# Reshaping a nanobody against a RidA family protein

The starting design was a 122-residue nanobody modelled against a RidA family protein from Paracoccaceae. All structures, and all judgments of whether a change strengthened, weakened or preserved binding, came from computation rather than measurement.

Target sequence: MLERRNITTLDGARKAQIVASDSLIFLSGMQPDTTDGDIRDQMRGALANVDAALAEMGEGQDAIFMVHVWIKDMRYFSAMNAVWNDWADPDNPPARTCVAGELLRPDLLVEVVVTACRTVRP

Starting nanobody: QVQLVESGGGVVQAGGSLRLSCAASGSIDNIFLAAWYRQAPGNVRRLVAAIIPEEDNINYEDSVRGRFTISRDNAENTVSLQMNSLKPEDTAIYYCNVTHRIEESGGFYRSWGQGTQVTVSS

Modelled complex:
Amino acid sequence: MLERRNITTLDGARKAQIVASDSLIFLSGMQPDTTDGDIRDQMRGALANVDAALAEMGEGQDAIFMVHVWIKDMRYFSAMNAVWNDWADPDNPPARTCVAGELLRPDLLVEVVVTACRTVRP
Amino acid sequence: QVQLVESGGGVVQAGGSLRLSCAASGSIDNIFLAAWYRQAPGNVRRLVAAIIPEEDNINYEDSVRGRFTISRDNAENTVSLQMNSLKPEDTAIYYCNVTHRIEESGGFYRSWGQGTQVTVSS
Repeated sequence: MLERRNITTLDGARKAQIVASDSLIFLSGMQPDTTDGDIRDQMRGALANVDAALAEMGEGQDAIFMVHVWIKDMRYFSAMNAVWNDWADPDNPPARTCVAGELLRPDLLVEVVVTACRTVRP
Repeated sequence: QVQLVESGGGVVQAGGSLRLSCAASGSIDNIFLAAWYRQAPGNVRRLVAAIIPEEDNINYEDSVRGRFTISRDNAENTVSLQMNSLKPEDTAIYYCNVTHRIEESGGFYRSWGQGTQVTVSS
């Protein structure tokens, strides 16, 4: 039925990094591994973790259905977009929305939420 | 800036084999994710195989599983794709994609190769 991978506890909340059906993959919100860098560094890190999670399921960025981008403040929008445009396939981009909002920690500048299609069966 | 150069493409008859190589110019000491994508005429670029070295994690698209093998050679700083039992539907431009870490900042960079043509004739 549902496959769950990389089950973990974050701040007292039990969650799976990946939850998948036969046709869809839902990723938990992806953050950079560290927040030492600027918005460009953090966005690259978040997207690298997206890529790795999808690769774990045998999927690439071509499988991405929807990306919700959360940035801490709209002043980061232009620099975040530069990283996005370098990462996304210009001929096959995913659906996207971007909003600003309070993130989990003050030095966390970006988090991304990805839903993807699944074509690789277990 | 890391440059990736693919080689090993060409024309081969169905049932044949090819080995693609992806060589980095410059230092790729901290590969986080390496992958091969392919793009057939009229189609989107899609994942074929991926390796996450530190997790000993290798995944393949369903149609190539058992026929293709992705590998990494640390000594030669290359990522390879061994393609056996080739079929006409494997005809595509094959692209190497590498994500590497920047240890000082914990940031990531992605690089694409220029692509190498594989043509499998009936």

Numbering runs sequentially along each chain, not by an antibody scheme. The binder's three CDR loops lay along a helical stretch of the target, from Arg44 to Glu56, while its framework met the adjoining loop and the helix that follows. Each mutant carried substitutions in the binder and was compared with the reference, the best design up to that point.

## 1. Mutant I52F/S105L

Ile52 in CDR2 rested on the target's Ala52, and Ser105 in CDR3 grazed its Thr34. The sequence containing I52F and S105L was predicted to bind far more loosely, and both were discarded. No reliable pose emerged. An aromatic ring may have been too bulky against the helix, although the two substitutions were not separated.

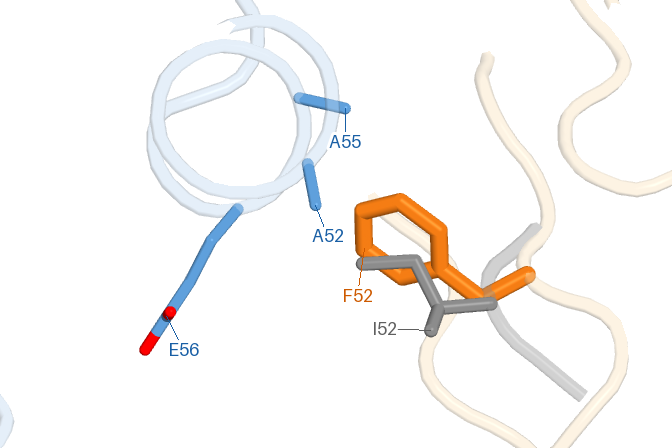
I52F beside target Ala52, Ala55 and Glu56, with the old side chain gray, the new one orange and target residues blue. Here and below, any dashes link polar atoms that lie close in one sampled model; the description keeps to bonds found in a majority of the models.

## 2. Mutant F108L/R110F

In CDR3, Phe108 covered the target's Gly45 and Ala48. Arg110 formed a salt bridge with target Asp51, lay against target Trp87 and hydrogen-bonded to its backbone. With F108L and R110F included, the binder was expected to underperform the reference, which was retained.

Leu108 only brushed the helix. Phe110 packed against the target's Arg44, Leu47, Ala48 and Trp87, but could make neither of arginine's polar bonds. The new packing apparently did not repay the losses at the two positions.

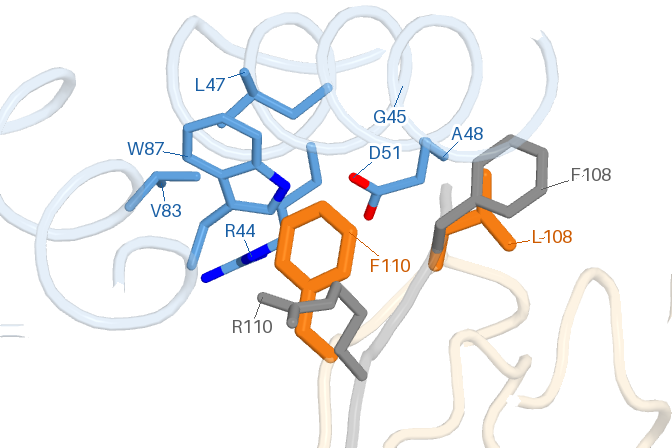
R110F and F108L among target Arg44, Gly45, Ala48, Asp51 and Trp87.

## 3. Mutant N57I

Asn57 in CDR2 lay against the target's Glu56. N57I was computed to be better than the reference and was carried forward.

Ile57 touched the same residue, and the binder's Glu55 no longer sat close to that like charge. A nonpolar side chain probably suited the methylene groups of the target's glutamate, and reduced repulsion may also have helped.

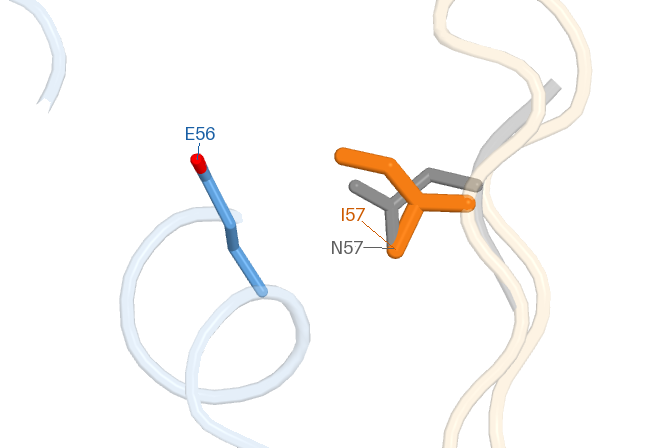
N57I beside target Glu56.

## 4. Mutant L33R/I52Y

Leu33 in CDR1 packed against the target's Asp51, and Ile52 against its Ala52. The interface with L33R and I52Y was predicted to be far poorer, so neither was kept. The mutant could not be placed with confidence. Both side chains were larger than those they replaced, and either might have crowded the helix.

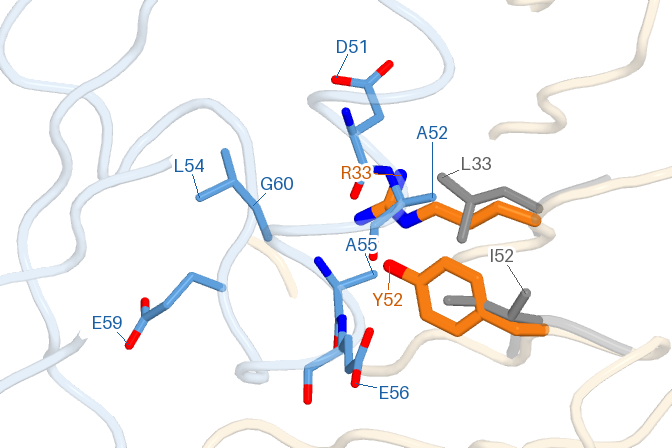
I52Y and L33R, laid onto the earlier design's pose, near target Asp51, Ala52 and Ala55.

## 5. Mutant N30E/F108H

Asn30 in CDR1 had no stable contact with the target, while Phe108 covered its Gly45 and Ala48. The sequence containing N30E and F108H was predicted to bind more tightly and became the reference.

Glu30 still made no lasting contact. His108 preserved the ring's packing and also reached target Asp33. A flat but more polar ring plausibly suited small residues bordered by an acid, although a contribution from Glu30 could not be excluded.

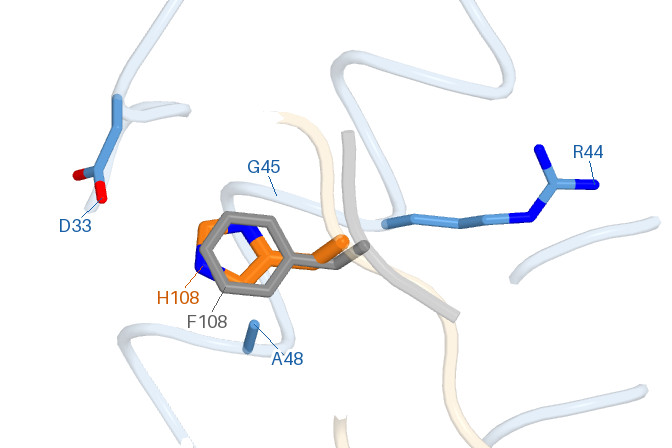
F108H with target Asp33, Arg44, Gly45 and Ala48.

## 6. Mutant I52V

Ile52 now rested on both Ala52 and Ala55 of the target. With I52V, the binder was expected to fall far behind the reference, and isoleucine stayed.

Valine, one methylene smaller, kept Ala55 but lost Ala52. Alanines offer little surface, so the binder presumably had to supply a side chain of just the right reach and shape.

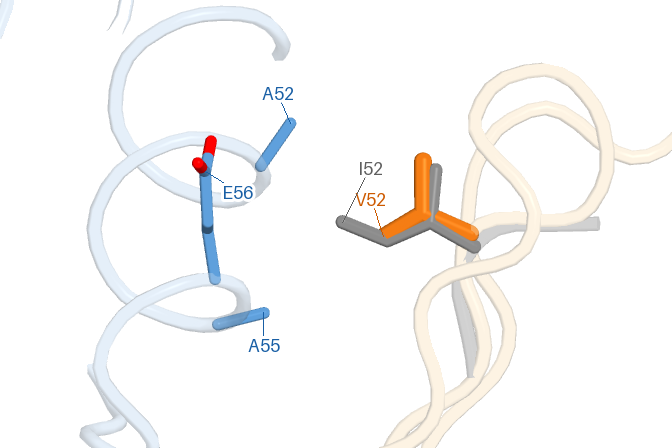
I52V near target Ala52, Ala55 and Glu56.

## 7. Mutant R101N

Arg101 in CDR3 only lightly touched the target's Asp33. R101N was computed to be far worse than the reference and was dropped.

Asn101 made no persistent contact, although the binder's Tyr109 gained packing against target Arg44. So faint an original contact hardly explained the size of the loss. Arginine's charge may have attracted the aspartate, or its long side chain may have supported the loop.

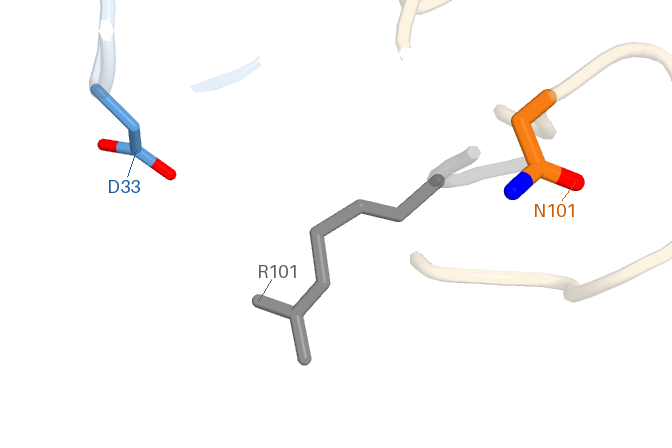
R101N near target Asp33.

## 8. Mutant F32G/R101L

Phe32 in CDR1 lay across the target's Ala48 and Ala52, and Arg101 grazed its Asp33. The modelled interface with F32G and R101L was much weaker, and the reference stood. No dependable pose was found. Glycine removed an entire ring and leucine removed the charge near Asp33, so either could have been responsible.

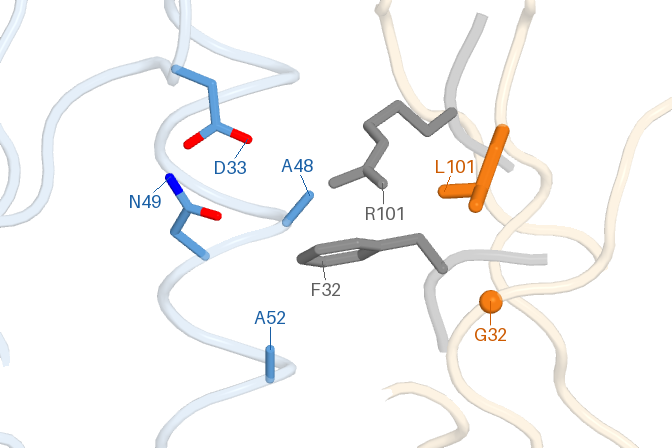
F32G and R101L with target Asp33, Ala48, Asn49 and Ala52.

## 9. Mutant R101G/G106S

Arg101 brushed the target's Asp33, and Gly106 brushed its Asp33 and Thr34. The sequence containing R101G and G106S was predicted to bind much more loosely and was set aside. Its position on the target was uncertain. The result again suggested a need for Arg101, and left the effect of Ser106 unresolved.

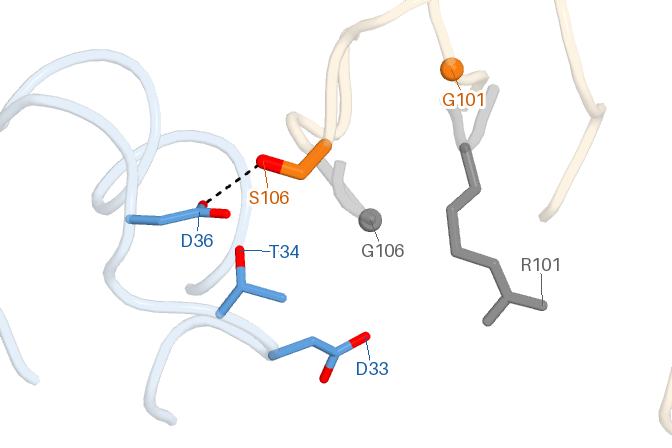
G106S and R101G near target Asp33, Thr34 and Asp36.

## 10. Mutant L33K

Leu33 packed against the target's Asp51. With L33K, the binder was expected to underperform the reference by a wide margin, and leucine was retained.

The mutant gave no trustworthy pose. A lysine beside an aspartate can look attractive, but a salt bridge needs suitable geometry, and burying a charge is costly. This site probably depended on leucine's nonpolar shape.

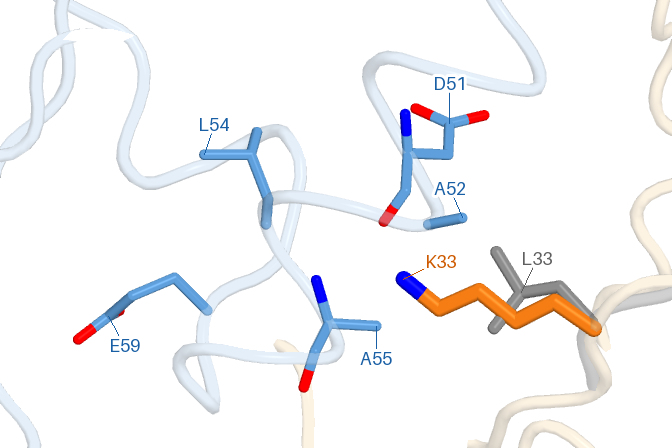
L33K, laid onto the earlier design's pose, near target Asp51, Ala52 and Ala55.

## 11. Mutant L33I/S105E

Leu33 lay on the target's Asp51, and Ser105 skimmed its Thr34. L33I with S105E was computed to be far worse, and neither was adopted.

Ile33 kept Asp51 and added target Ala52, while Glu105 still skimmed Thr34, so the contacts did not explain the loss. Isoleucine's different branching, or a new negative charge near an acidic target loop, might have been at fault.

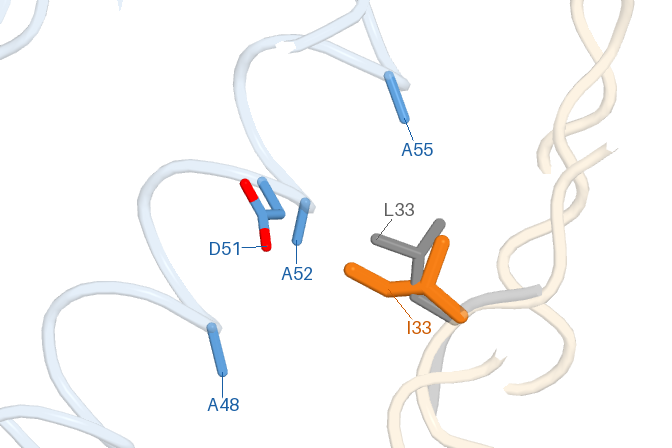
L33I with target Ala48, Asp51, Ala52 and Ala55.

## 12. Mutant I52T/N59K

Ile52 covered the target's Ala52 and Ala55. Asn59 hydrogen-bonded to the backbone of target Ala55 and Glu56 and packed against Gly58. The interface with I52T and N59K was predicted to be far poorer, and both were rejected.

No convincing pose was obtained. Threonine was shorter and more polar than isoleucine, and lysine was unlikely to reproduce asparagine's bonds at the helix end. Either could have sufficed.

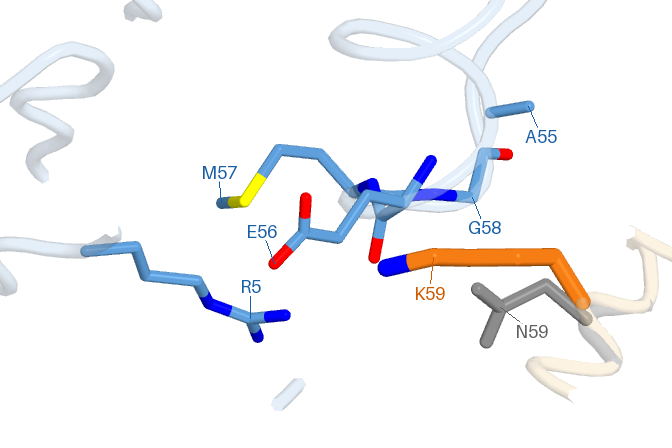
N59K, laid onto the earlier design's pose, near target Ala55, Glu56 and Gly58.

## 13. Mutant E55K/G107F

Glu55 in CDR2 had no steady contact, and Gly107 in CDR3 just reached the target's Thr34. The sequence containing E55K and G107F was predicted to bind more tightly and became the reference.

Lys55 formed a salt bridge with target Glu56, and Phe107 spread over the target's Thr34, Asp36, Gly37 and Asp41. Both charge pairing and added packing plausibly helped, but their shares were unknown.

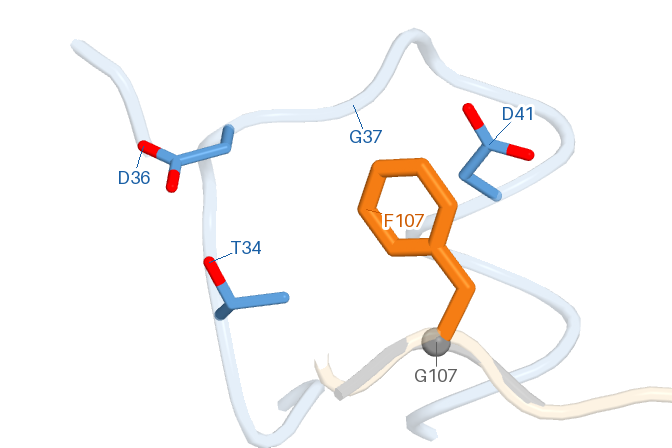
G107F with target Thr34, Asp36, Gly37 and Asp41.

## 14. Mutant T99S/R110D

Thr99 in CDR3 grazed the target's Ala48. Arg110 held its links to target Asp51 and Trp87 and now also hydrogen-bonded to Gln61. With T99S and R110D, the binder was expected to fall far short of the reference, which stayed in place.

The pose could not be assigned reliably. Aspartate would replace a salt bridge with repulsion from Asp51, making R110D the likelier cause, though it was not tested alone.

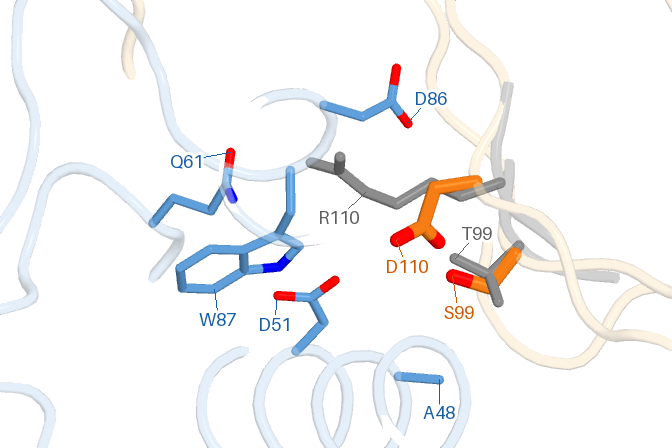
R110D and T99S, laid onto the earlier design's pose, near target Ala48, Asp51, Gln61 and Trp87.

## 15. Mutant I57M

Ile57 packed against the target's Glu56. I57M was computed to be roughly equivalent to the reference, and isoleucine was kept. Methionine made the same contact, suggesting that nonpolar character mattered more here than exact shape.

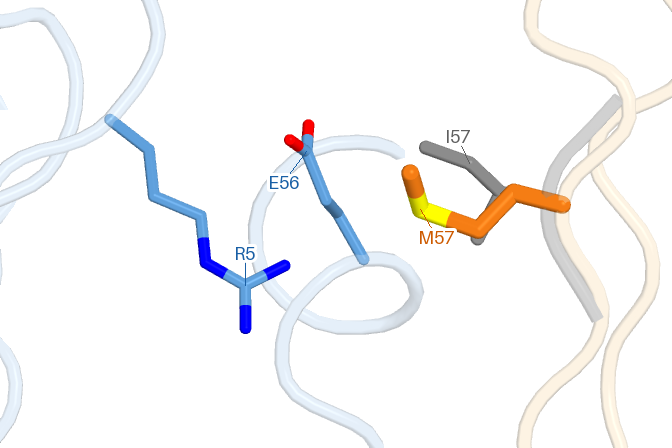
I57M near target Arg5 and Glu56.

## 16. Mutant T99I/F107L

Thr99 barely reached the target's Ala48, while Phe107 covered its Thr34, Asp36, Gly37 and Asp41. The modelled interface with T99I and F107L was weaker, and neither was carried forward.

Ile99 packed against target Ala48 and Asp51, but Leu107 lost Asp36 and Gly37. The binder's Arg110 also lost its hydrogen bonds to target Gln61 and Trp87. Reduced coverage, crowding of Arg110 by Ile99, or both could have accounted for the decline.

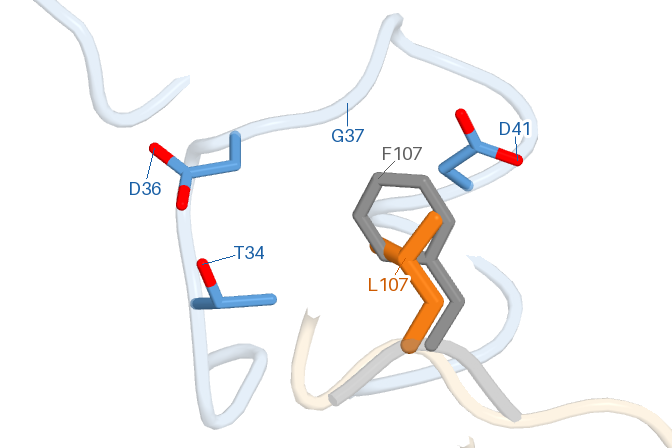
F107L with target Thr34, Asp36, Gly37 and Asp41.

## The final design

The best design overall was mutant 13, which carried N30E, E55K, N57I, G107F and F108H. It had a confidently modelled interface and was predicted to bind far better than the starting nanobody.

Final nanobody: QVQLVESGGGVVQAGGSLRLSCAASGSIDEIFLAAWYRQAPGNVRRLVAAIIPEKDIINYEDSVRGRFTISRDNAENTVSLQMNSLKPEDTAIYYCNVTHRIEESGFHYRSWGQGTQVTVSS

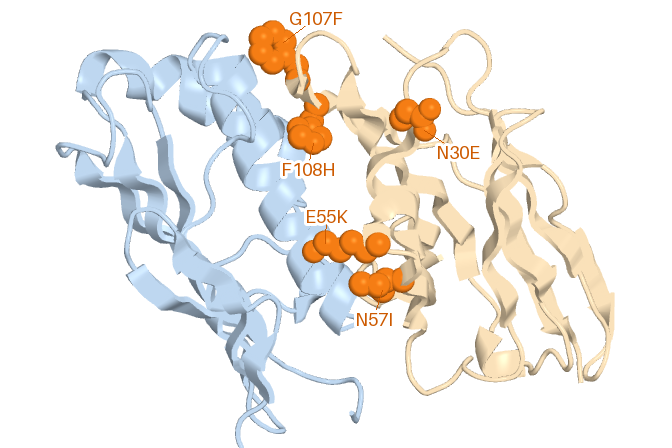
The whole final complex, with the target pale blue, the binder pale orange and side chains that differ from the start as orange spheres.

## What the target wants from a binder

The predictions favored closely fitted nonpolar side chains along the target's alanine-rich helix: binder Phe32, Leu33 and Ile52. They also favored positive charges facing target acids, with Arg110 at Asp51, Lys55 at Glu56 and Arg101 at Asp33, the last forming a salt bridge in the final model.

At the edges, the preferred designs placed rings at binder positions 107 and 108 and isoleucine or methionine at 57. Binder Asn59 bonded to the backbone at the helix end. The framework residues Tyr37, Val44, Arg46, Leu47 and Asp62 supplied further contacts but were never varied.

The predictions argued against resizing Ile52, putting a positive charge at binder position 33, or replacing Arg101 or Arg110, although several of these changes were tried only in pairs. Added packing did not pay when established contacts were lost with it.